The starting design is a 75-residue minibinder that lays two helices across a cupin domain protein from Candidatus Methanofastidiosa.

Target sequence: MPFKNLKDIEEKVIYPGYKAKFIHSENITLAHWTIEEGSSFPEHFHENEQILSVLEGKLELRIGDKTKILKQGEAAIIPPYIAHSGKAIKKTNAIDVFYPLRRDYF

Starting binder sequence: MSKKEREEKEREILERMAEVSRKGAKVSREYLKALKEGPGPDNKKLLEEMRKELRELDRRYQEIFREFIEFMASQ

A model of the two together, with the target as the first chain:
């Protein structure tokens, strides 16, 4: 079934303060994040290329040696294997897109 | 499992993930530095070796992460 409704998707806790609903296609994982204010995601990396788009709130994102606070309408590209970390300055809703699939999120 | 025992197990798993992440982030920063120095004959082998190390650390992180998700789901 190609059509998805977020209301039918189970929300998963990925890390304290970081919850997401996932949609996995043949090649891509999409995550719809809800991130609690003040929550930090420790510095990490993965093989997947990632695009993060902030829909609401404020997310401080460090990618390699660069840091920016992203707000509504702003996005970041995280290349494969580049370390990154995040902190929600305000409660944040964001979309992540990963290629290839993030099987660890299944 | 008691609430206290559950919280201790969660913390232990998260700490193991953090340890692997810190090691990987150190290698990742060296990798980014090498990428910025640009392509060259001496650089290609170094980049491939770093990617190999990062893939192994990613694999270790994914194993611990799977443990975390399974634990949280087992309530």
């Amino acid at each position: 079934m190609p059509f998805k409704n977020l209301k039918d998707i189970e929300e998963k806790v990925i890390y304290p303060g970081y919850k997401a609903k996932f949609i996995h296609s043949e090649n891509i994982t999409l995550a719809h994040w809800t991130i609690e204010e003040g929550s930090s995601f420790p510095e990490h990396f993965h093989e997947n290329e990632q695009i993060l788009s902030v829909l609401e709130g404020k997310l401080e994102l460090r990618i390699g040696d660069k840091t920016k606070i992203l707000k509504q309408g702003e996005a970041a590209i995280i290349p494969p294997y580049i370390a990154h970390s995040g902190k929600a300055i305000k409660k944040t809703n964001a979309i992540d897109v990963f290629y290839p699939l993030r099987r660890d999120y299944f | 499992m008691s609430k206290k025992e559950r919280e201790e197990k969660e913390r232990e798993i998260l700490e193991r993930m953090a340890e692997v992440s810190r090691k990987g982030a150190k290698v990742s920063r060296e990798y980014l530095k090498a990428l910025k120095e640009g392509p060259g004959p001496d650089n290609k082998k170094l980049l491939e070796e770093m990617r190999k190390e990062l893939r192994e650390l990613d694999r270790r992180y994914q194993e611990i992460f799977r443990e975390f998700i399974e634990f949280m789901a087992s309530q």

The binder's first helix runs from the target's Y15 and P16, past E43, to the loop carrying Y81, I82 and A83, and forms salt bridges with E43 and D65. The second helix crosses target Y81 and F45, then reaches I14 on a strand and D104 and Y105 on a short helix. All structures and binding outcomes here are computed estimates, and none has been measured. Each variant is compared with the incumbent, the best design so far, which at the outset is the starting design.

We begin with S21Y in the first helix, where the binder's serine only grazes target E43 and H44. This variant's binding is predicted to underperform the incumbent's. It has no reliable modelled pose, so the tyrosine's contacts are unknown. A lightly touching residue may look like an invitation to add bulk, but the gap here is probably too narrow for a ring.

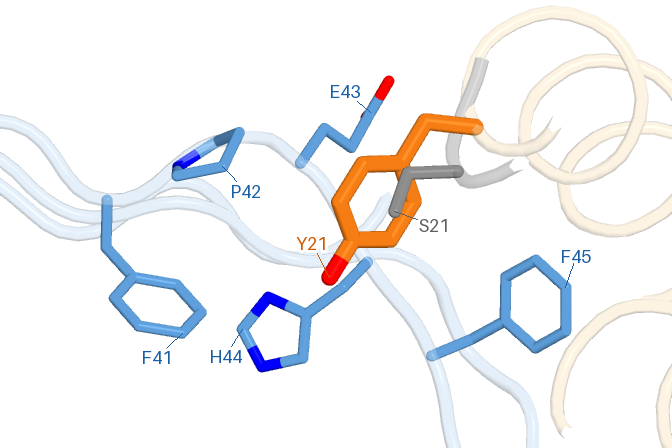
S21Y beside target F41 to F45, with the old side chain in gray, the new one in orange and target residues in blue. Here and below, any dashes link polar atoms that lie close in one sampled model; the discussion ignores those that don't recur across predictions.

G24Y lies one turn along, at a glycine that just brushes target F45. In this binder, the mutation sharply reduces predicted binding, and the model cannot place the variant with confidence. Glycine has no side chain, which likely lets the helix lie close to the target loop in a way that tyrosine prevents.

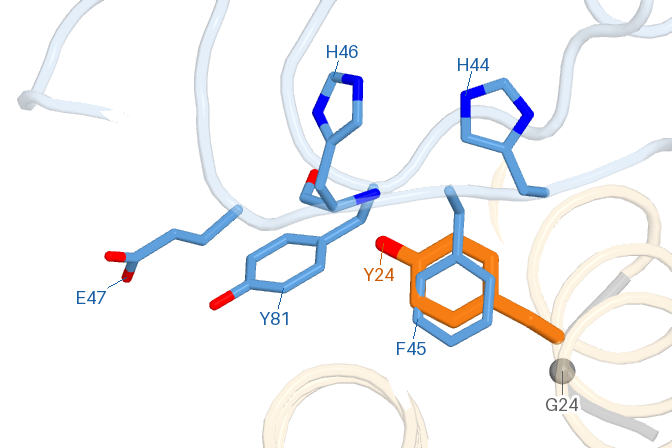
G24Y, laid onto the earlier design's pose, with target H44 to E47 and Y81.

Near the end of the second helix, F68Q replaces a phenylalanine in faint contact with target V13 and I14. Predicted affinity after the mutation is essentially unchanged. The glutamine keeps no steady contact with the target, suggesting that the ring contributes little in this design. The incumbent stays.

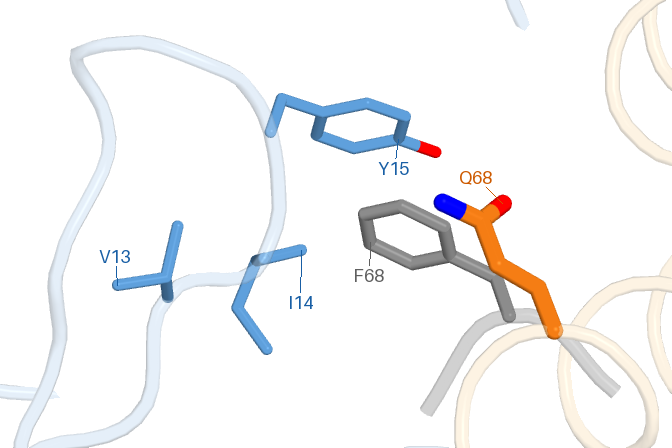
F68Q with target V13, I14 and Y15.

G24R returns to the glycine at the edge of target F45, this time with a long, flexible, positively charged side chain. The expected effect on affinity is strongly detrimental, and no dependable pose emerges. Arginine and tyrosine differ greatly in chemistry, so their shared result points to a lack of room.

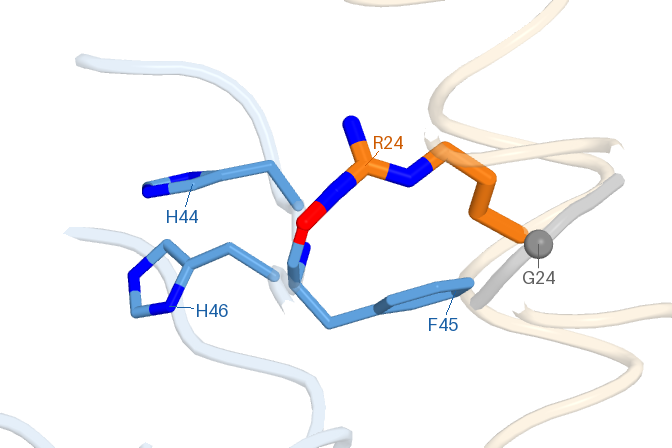
G24R with target H44, F45 and H46.

L54I alters a second-helix leucine that rests against two target rings, F45 and Y81. Under this mutation, binding is predicted to be worse, and the binder's placement becomes uncertain. Isoleucine is the same size as leucine but branches closer to the backbone, so the site appears to be sensitive to shape as well as hydrophobicity.

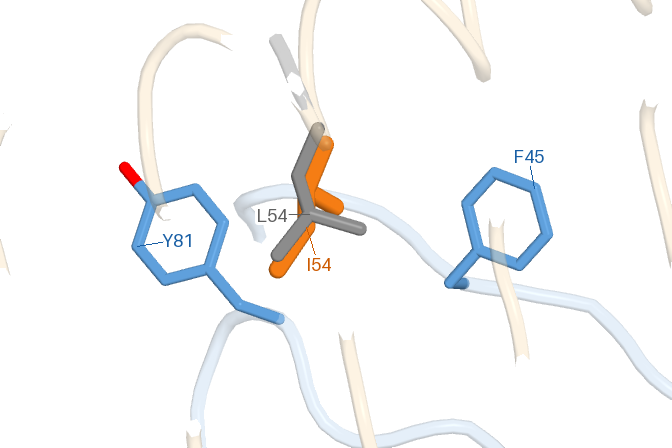
L54I with target F45 and Y81.

Next door, R55Q removes the charge from an arginine lying against target Y81. Swapped into the incumbent, it leaves predicted binding about the same. The glutamine still packs against Y81 and adds a hydrogen bond to it, while binder Y31 loses its contact with target I82. A new hydrogen bond need not bring a net gain, and the mutation is not kept.

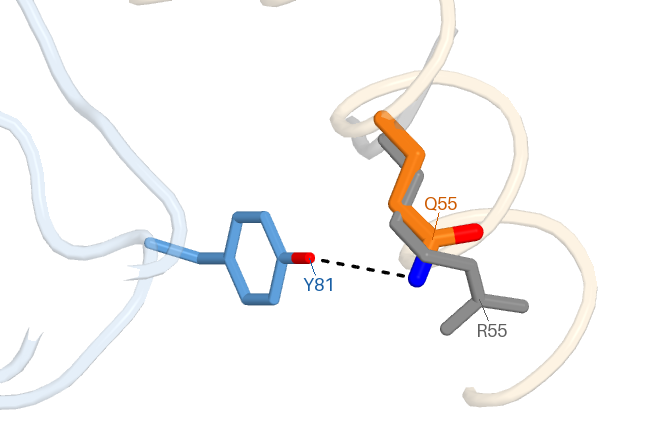
R55Q with target Y81.

R51K changes another second-helix arginine that leans on target Y81. The variant's predicted binding parallels the incumbent's. Lysine preserves the packing, although binder L57 slips away from target F45. A long side chain with a positive tip seems to serve in either form, and arginine stays.

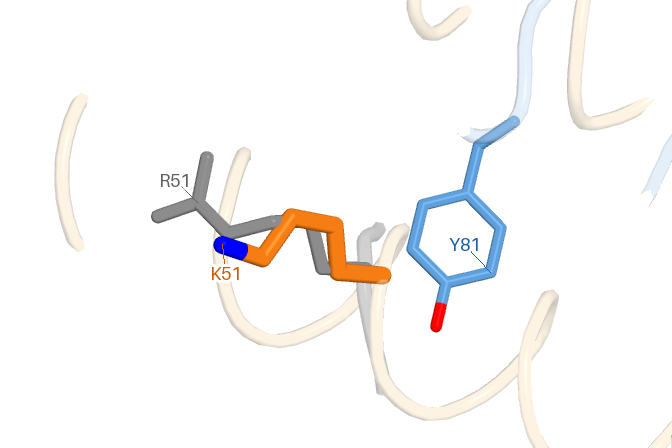
R51K with target Y81.

F65W enlarges a second-helix ring that nestles against target I14, D104 and Y105. In this binder, the mutation does not appreciably alter predicted binding. Tryptophan retains that packing and donates a hydrogen bond to the I14 backbone. Elsewhere, binder L57 leaves target F45, and binder D58 loses its hydrogen bond to the target E47 backbone. The gain and losses may cancel, and the incumbent stands.

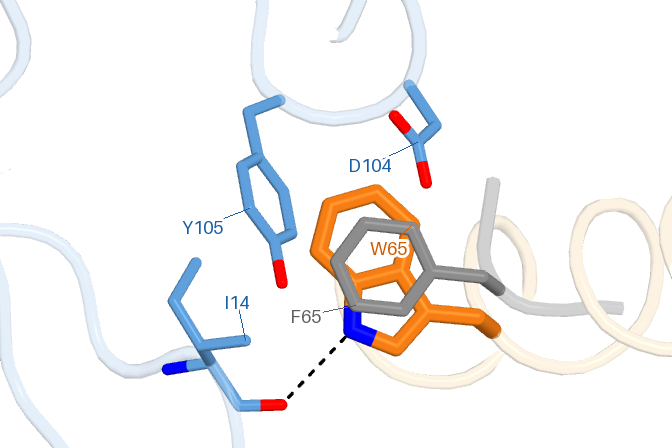
F65W with target I14, D104 and Y105.

Back on the first helix, R29F replaces the arginine that forms a salt bridge with target E43. Affinity after the mutation is predicted to fall, and the model settles on no clear pose. Phenylalanine cannot pair with a carboxylate, so the likely cost is a lost charge partner and a greasy ring beside an acidic residue.

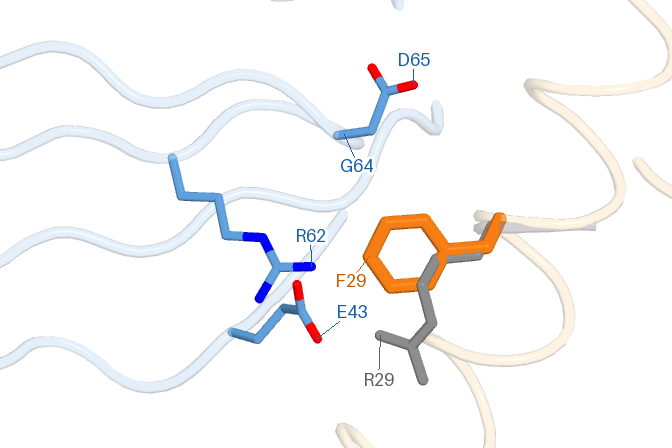
R29F with target E43, R62, G64 and D65.

L54F offers an aromatic ring in place of the leucine against target F45 and Y81. The computed effect on affinity is detrimental, with no trustworthy pose to inspect. Aromatic neighbours do not guarantee a place for another ring. Taken with L54I, this suggests a space that suits leucine's particular outline.

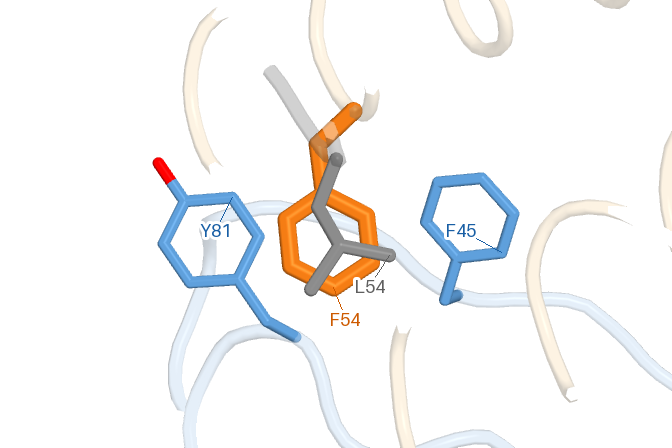
L54F with target F45 and Y81.

S21F revisits the serine that skims target E43 and H44. Under this mutation, predicted binding is worse and the docking is unresolved. Phenylalanine is tyrosine without the hydroxyl, so the ring they share is the probable obstacle in both variants.

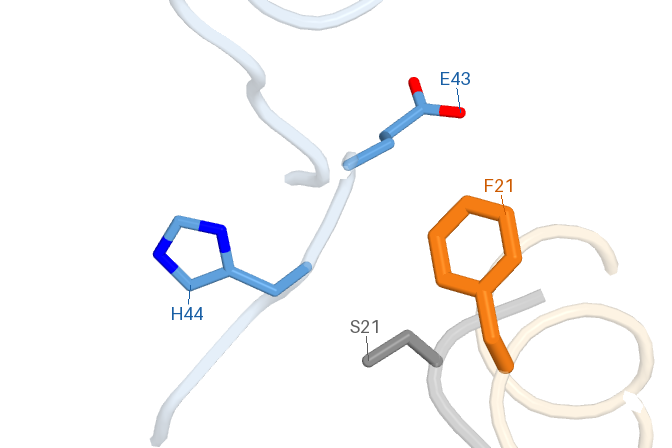
S21F with target E43 and H44.

S28T adds a methyl group to a first-helix serine that hydrogen-bonds to the backbone of target Y81 and A83 and sits against A83. Swapped into the incumbent, it severely impairs predicted binding, leaving no confident placement. Threonine keeps the hydroxyl, but backbone hydrogen bonds demand precise geometry, and even one methyl may push the partners out of line.

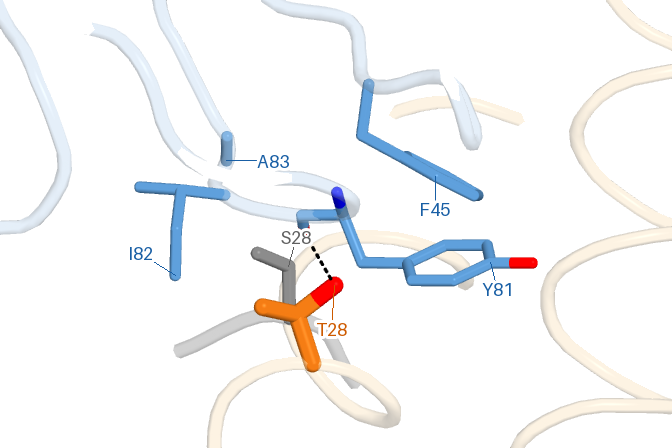
S28T with target F45, Y81, I82 and A83.

One turn further on, L32K puts a charge where leucine covers target G64 and I82. The variant's binding is expected to fall short of the incumbent's, and its pose is uncertain. Although target D65 is nearby, any attraction to it probably fails to repay the loss of a snug nonpolar contact.

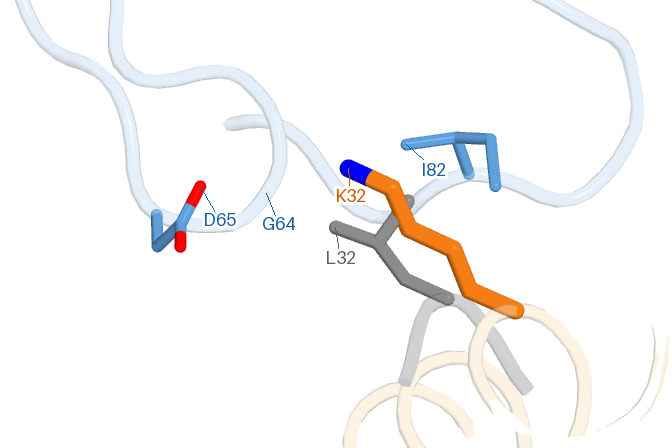
L32K with target G64, D65 and I82.

Y31S shrinks a first-helix tyrosine that packs against target Y81 and I82. In this binder, the mutation reduces predicted binding, and the model finds no convincing arrangement. Serine keeps a hydroxyl but has none of the ring's reach, so it presumably leaves this hydrophobic part of the loop uncovered.

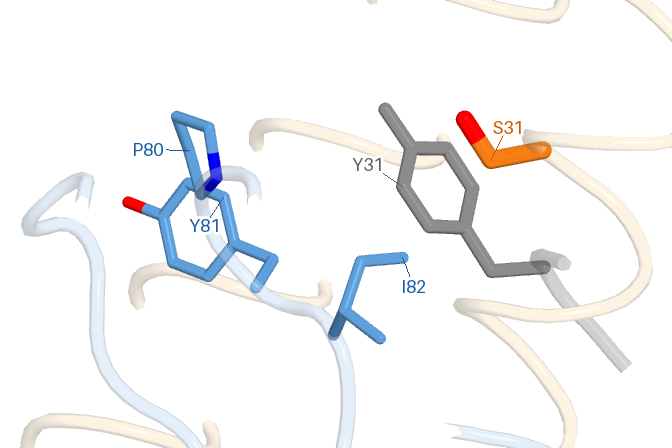
Y31S with target P80, Y81 and I82.

K36N shortens and neutralizes the lysine that forms a salt bridge with target D65, late in the first helix. Predicted affinity after the mutation is about the same, even though asparagine makes no lasting target contact. Exposed salt bridges often contribute little because water competes for both charges, which may be the case here. The incumbent keeps its lysine.

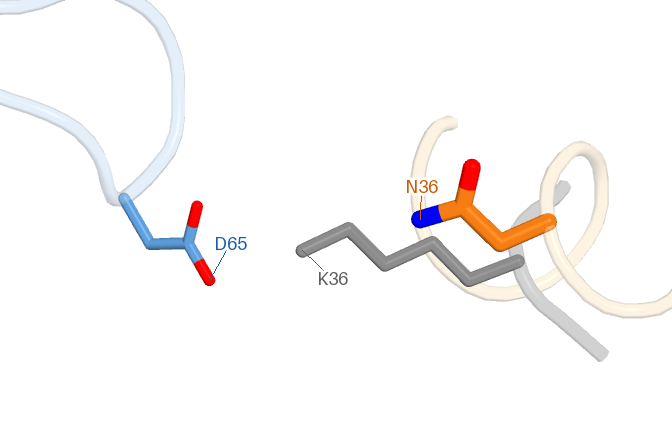
K36N with target D65.

L35A trims the neighbouring leucine, which only just reaches target I82. The expected effect on affinity is detrimental, and the variant cannot be positioned reliably. So slight a contact does not explain the result. The leucine may instead support the binder's own fold or brace the residues around it.

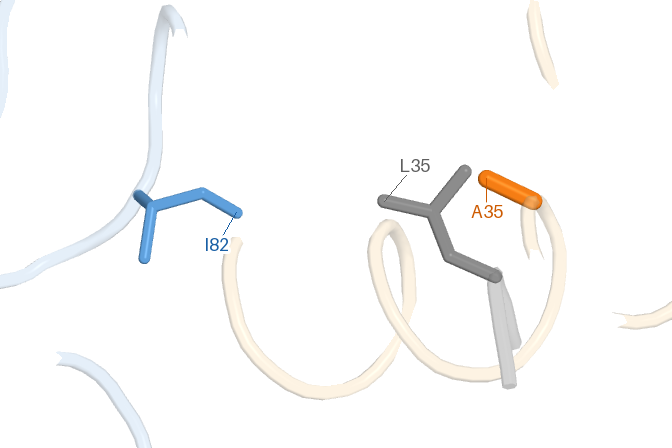
L35A with target I82.

Q62K introduces a positive charge on the second helix, where glutamine packs against target D104 and hydrogen-bonds to it. Under this mutation, binding is predicted to be better. The lysine still packs against D104, but the hydrogen bond is gone and its charge sits close to the like charge of target R102. These contacts do not readily explain the gain, though a general attraction to acidic D104 may contribute. Q62K is carried forward in the new incumbent.

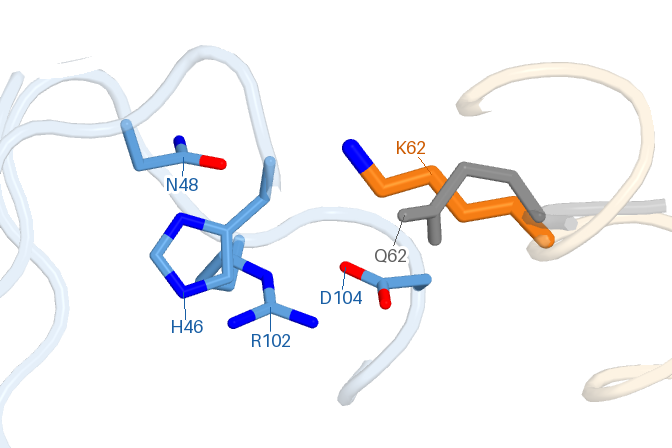
Q62K with target H46, N48, R102 and D104.

F65Q puts a polar amide in place of the ring against target I14, D104 and Y105. Swapped into the incumbent, which now carries K62, it greatly boosts predicted binding. The glutamine hydrogen-bonds to the I14 backbone and packs against D104 and Y105, giving up the packing on I14. Binder K62 gains a hydrogen bond to target N48 and packs against R102, while binder D58 moves near the like charge of target E47.

Tryptophan also bonded to the I14 backbone without improving the prediction, so that bond alone is an unlikely explanation. The slimmer glutamine may supply it while letting the helix settle more favorably. The comparison is imperfect, because tryptophan was tried before K62 was present. F65Q joins Q62K in the incumbent.

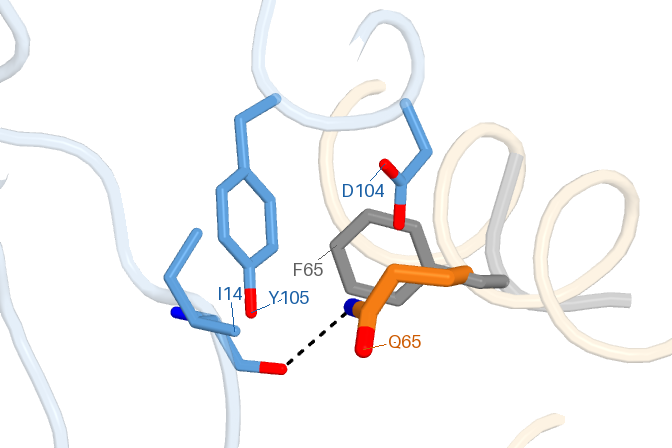
F65Q with target I14, D104 and Y105.

L57Y places an aromatic side chain where a second-helix leucine touches target F45. This variant's binding is predicted to outperform the incumbent's. The tyrosine also packs against F45, and binder S28 now contacts that ring too. A broader side chain plausibly encloses F45 more fully, with room at this position that position 54 seems to lack. The mutation is kept.

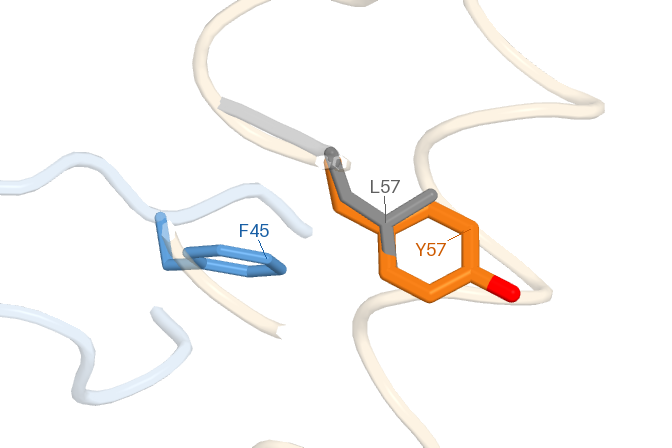
L57Y with target F45.

The best design overall carries L57Y, Q62K and F65Q, all on the second helix, and is predicted to bind far better than the start.

Final binder sequence: MSKKEREEKEREILERMAEVSRKGAKVSREYLKALKEGPGPDNKKLLEEMRKELREYDRRYKEIQREFIEFMASQ

Its interface is modelled with confidence and extends further along the second helix. Binder Y61 meets target H44, F68 lies across target V13 to P16, I69 touches I14 and Y105, and M72 reaches V13. These added contacts cannot be assigned to any single mutation. With F68 now more engaged, its earlier tolerance of glutamine may no longer hold.

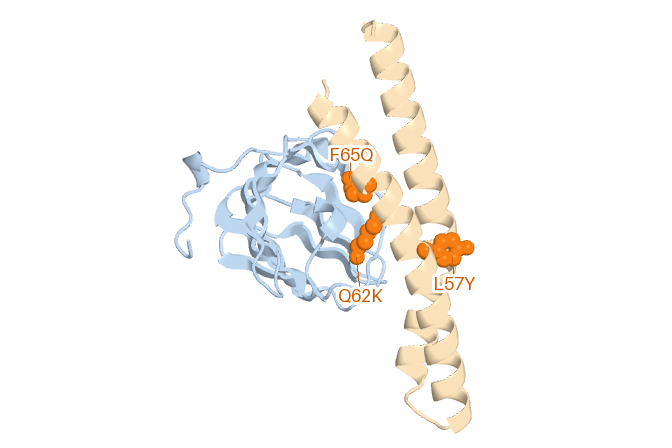
The whole final complex, with the target in pale blue, the binder in pale orange and the side chains that differ from the start as orange spheres.

For this target, the predictions favor a close fit around F45 and the loop from Y81 to A83. On the binder, that means glycine at 24, a small residue at 21, and serine at 28 to bond with the loop's backbone. It also means hydrophobic cover from Y31, L32 and L54, leucine retained at 35, and tyrosine at 57 against target F45. Among the polar positions, the predictions favor arginine at 29 opposite target E43, lysine at 62 near target N48 and D104, and glutamine at 65 to reach the target I14 backbone. Binder positions 36, 51 and 55 appear more forgiving, at least for the substitutions tried.

The changes to avoid, by these predictions, are added bulk at binder positions 21, 24 and 28, a reshaped side chain at 54, a charge at 32, truncation at 31 or 35, and a hydrophobic ring in place of R29. The steepest predicted losses come at G24 and S28, where the target seems to leave almost no space to spare.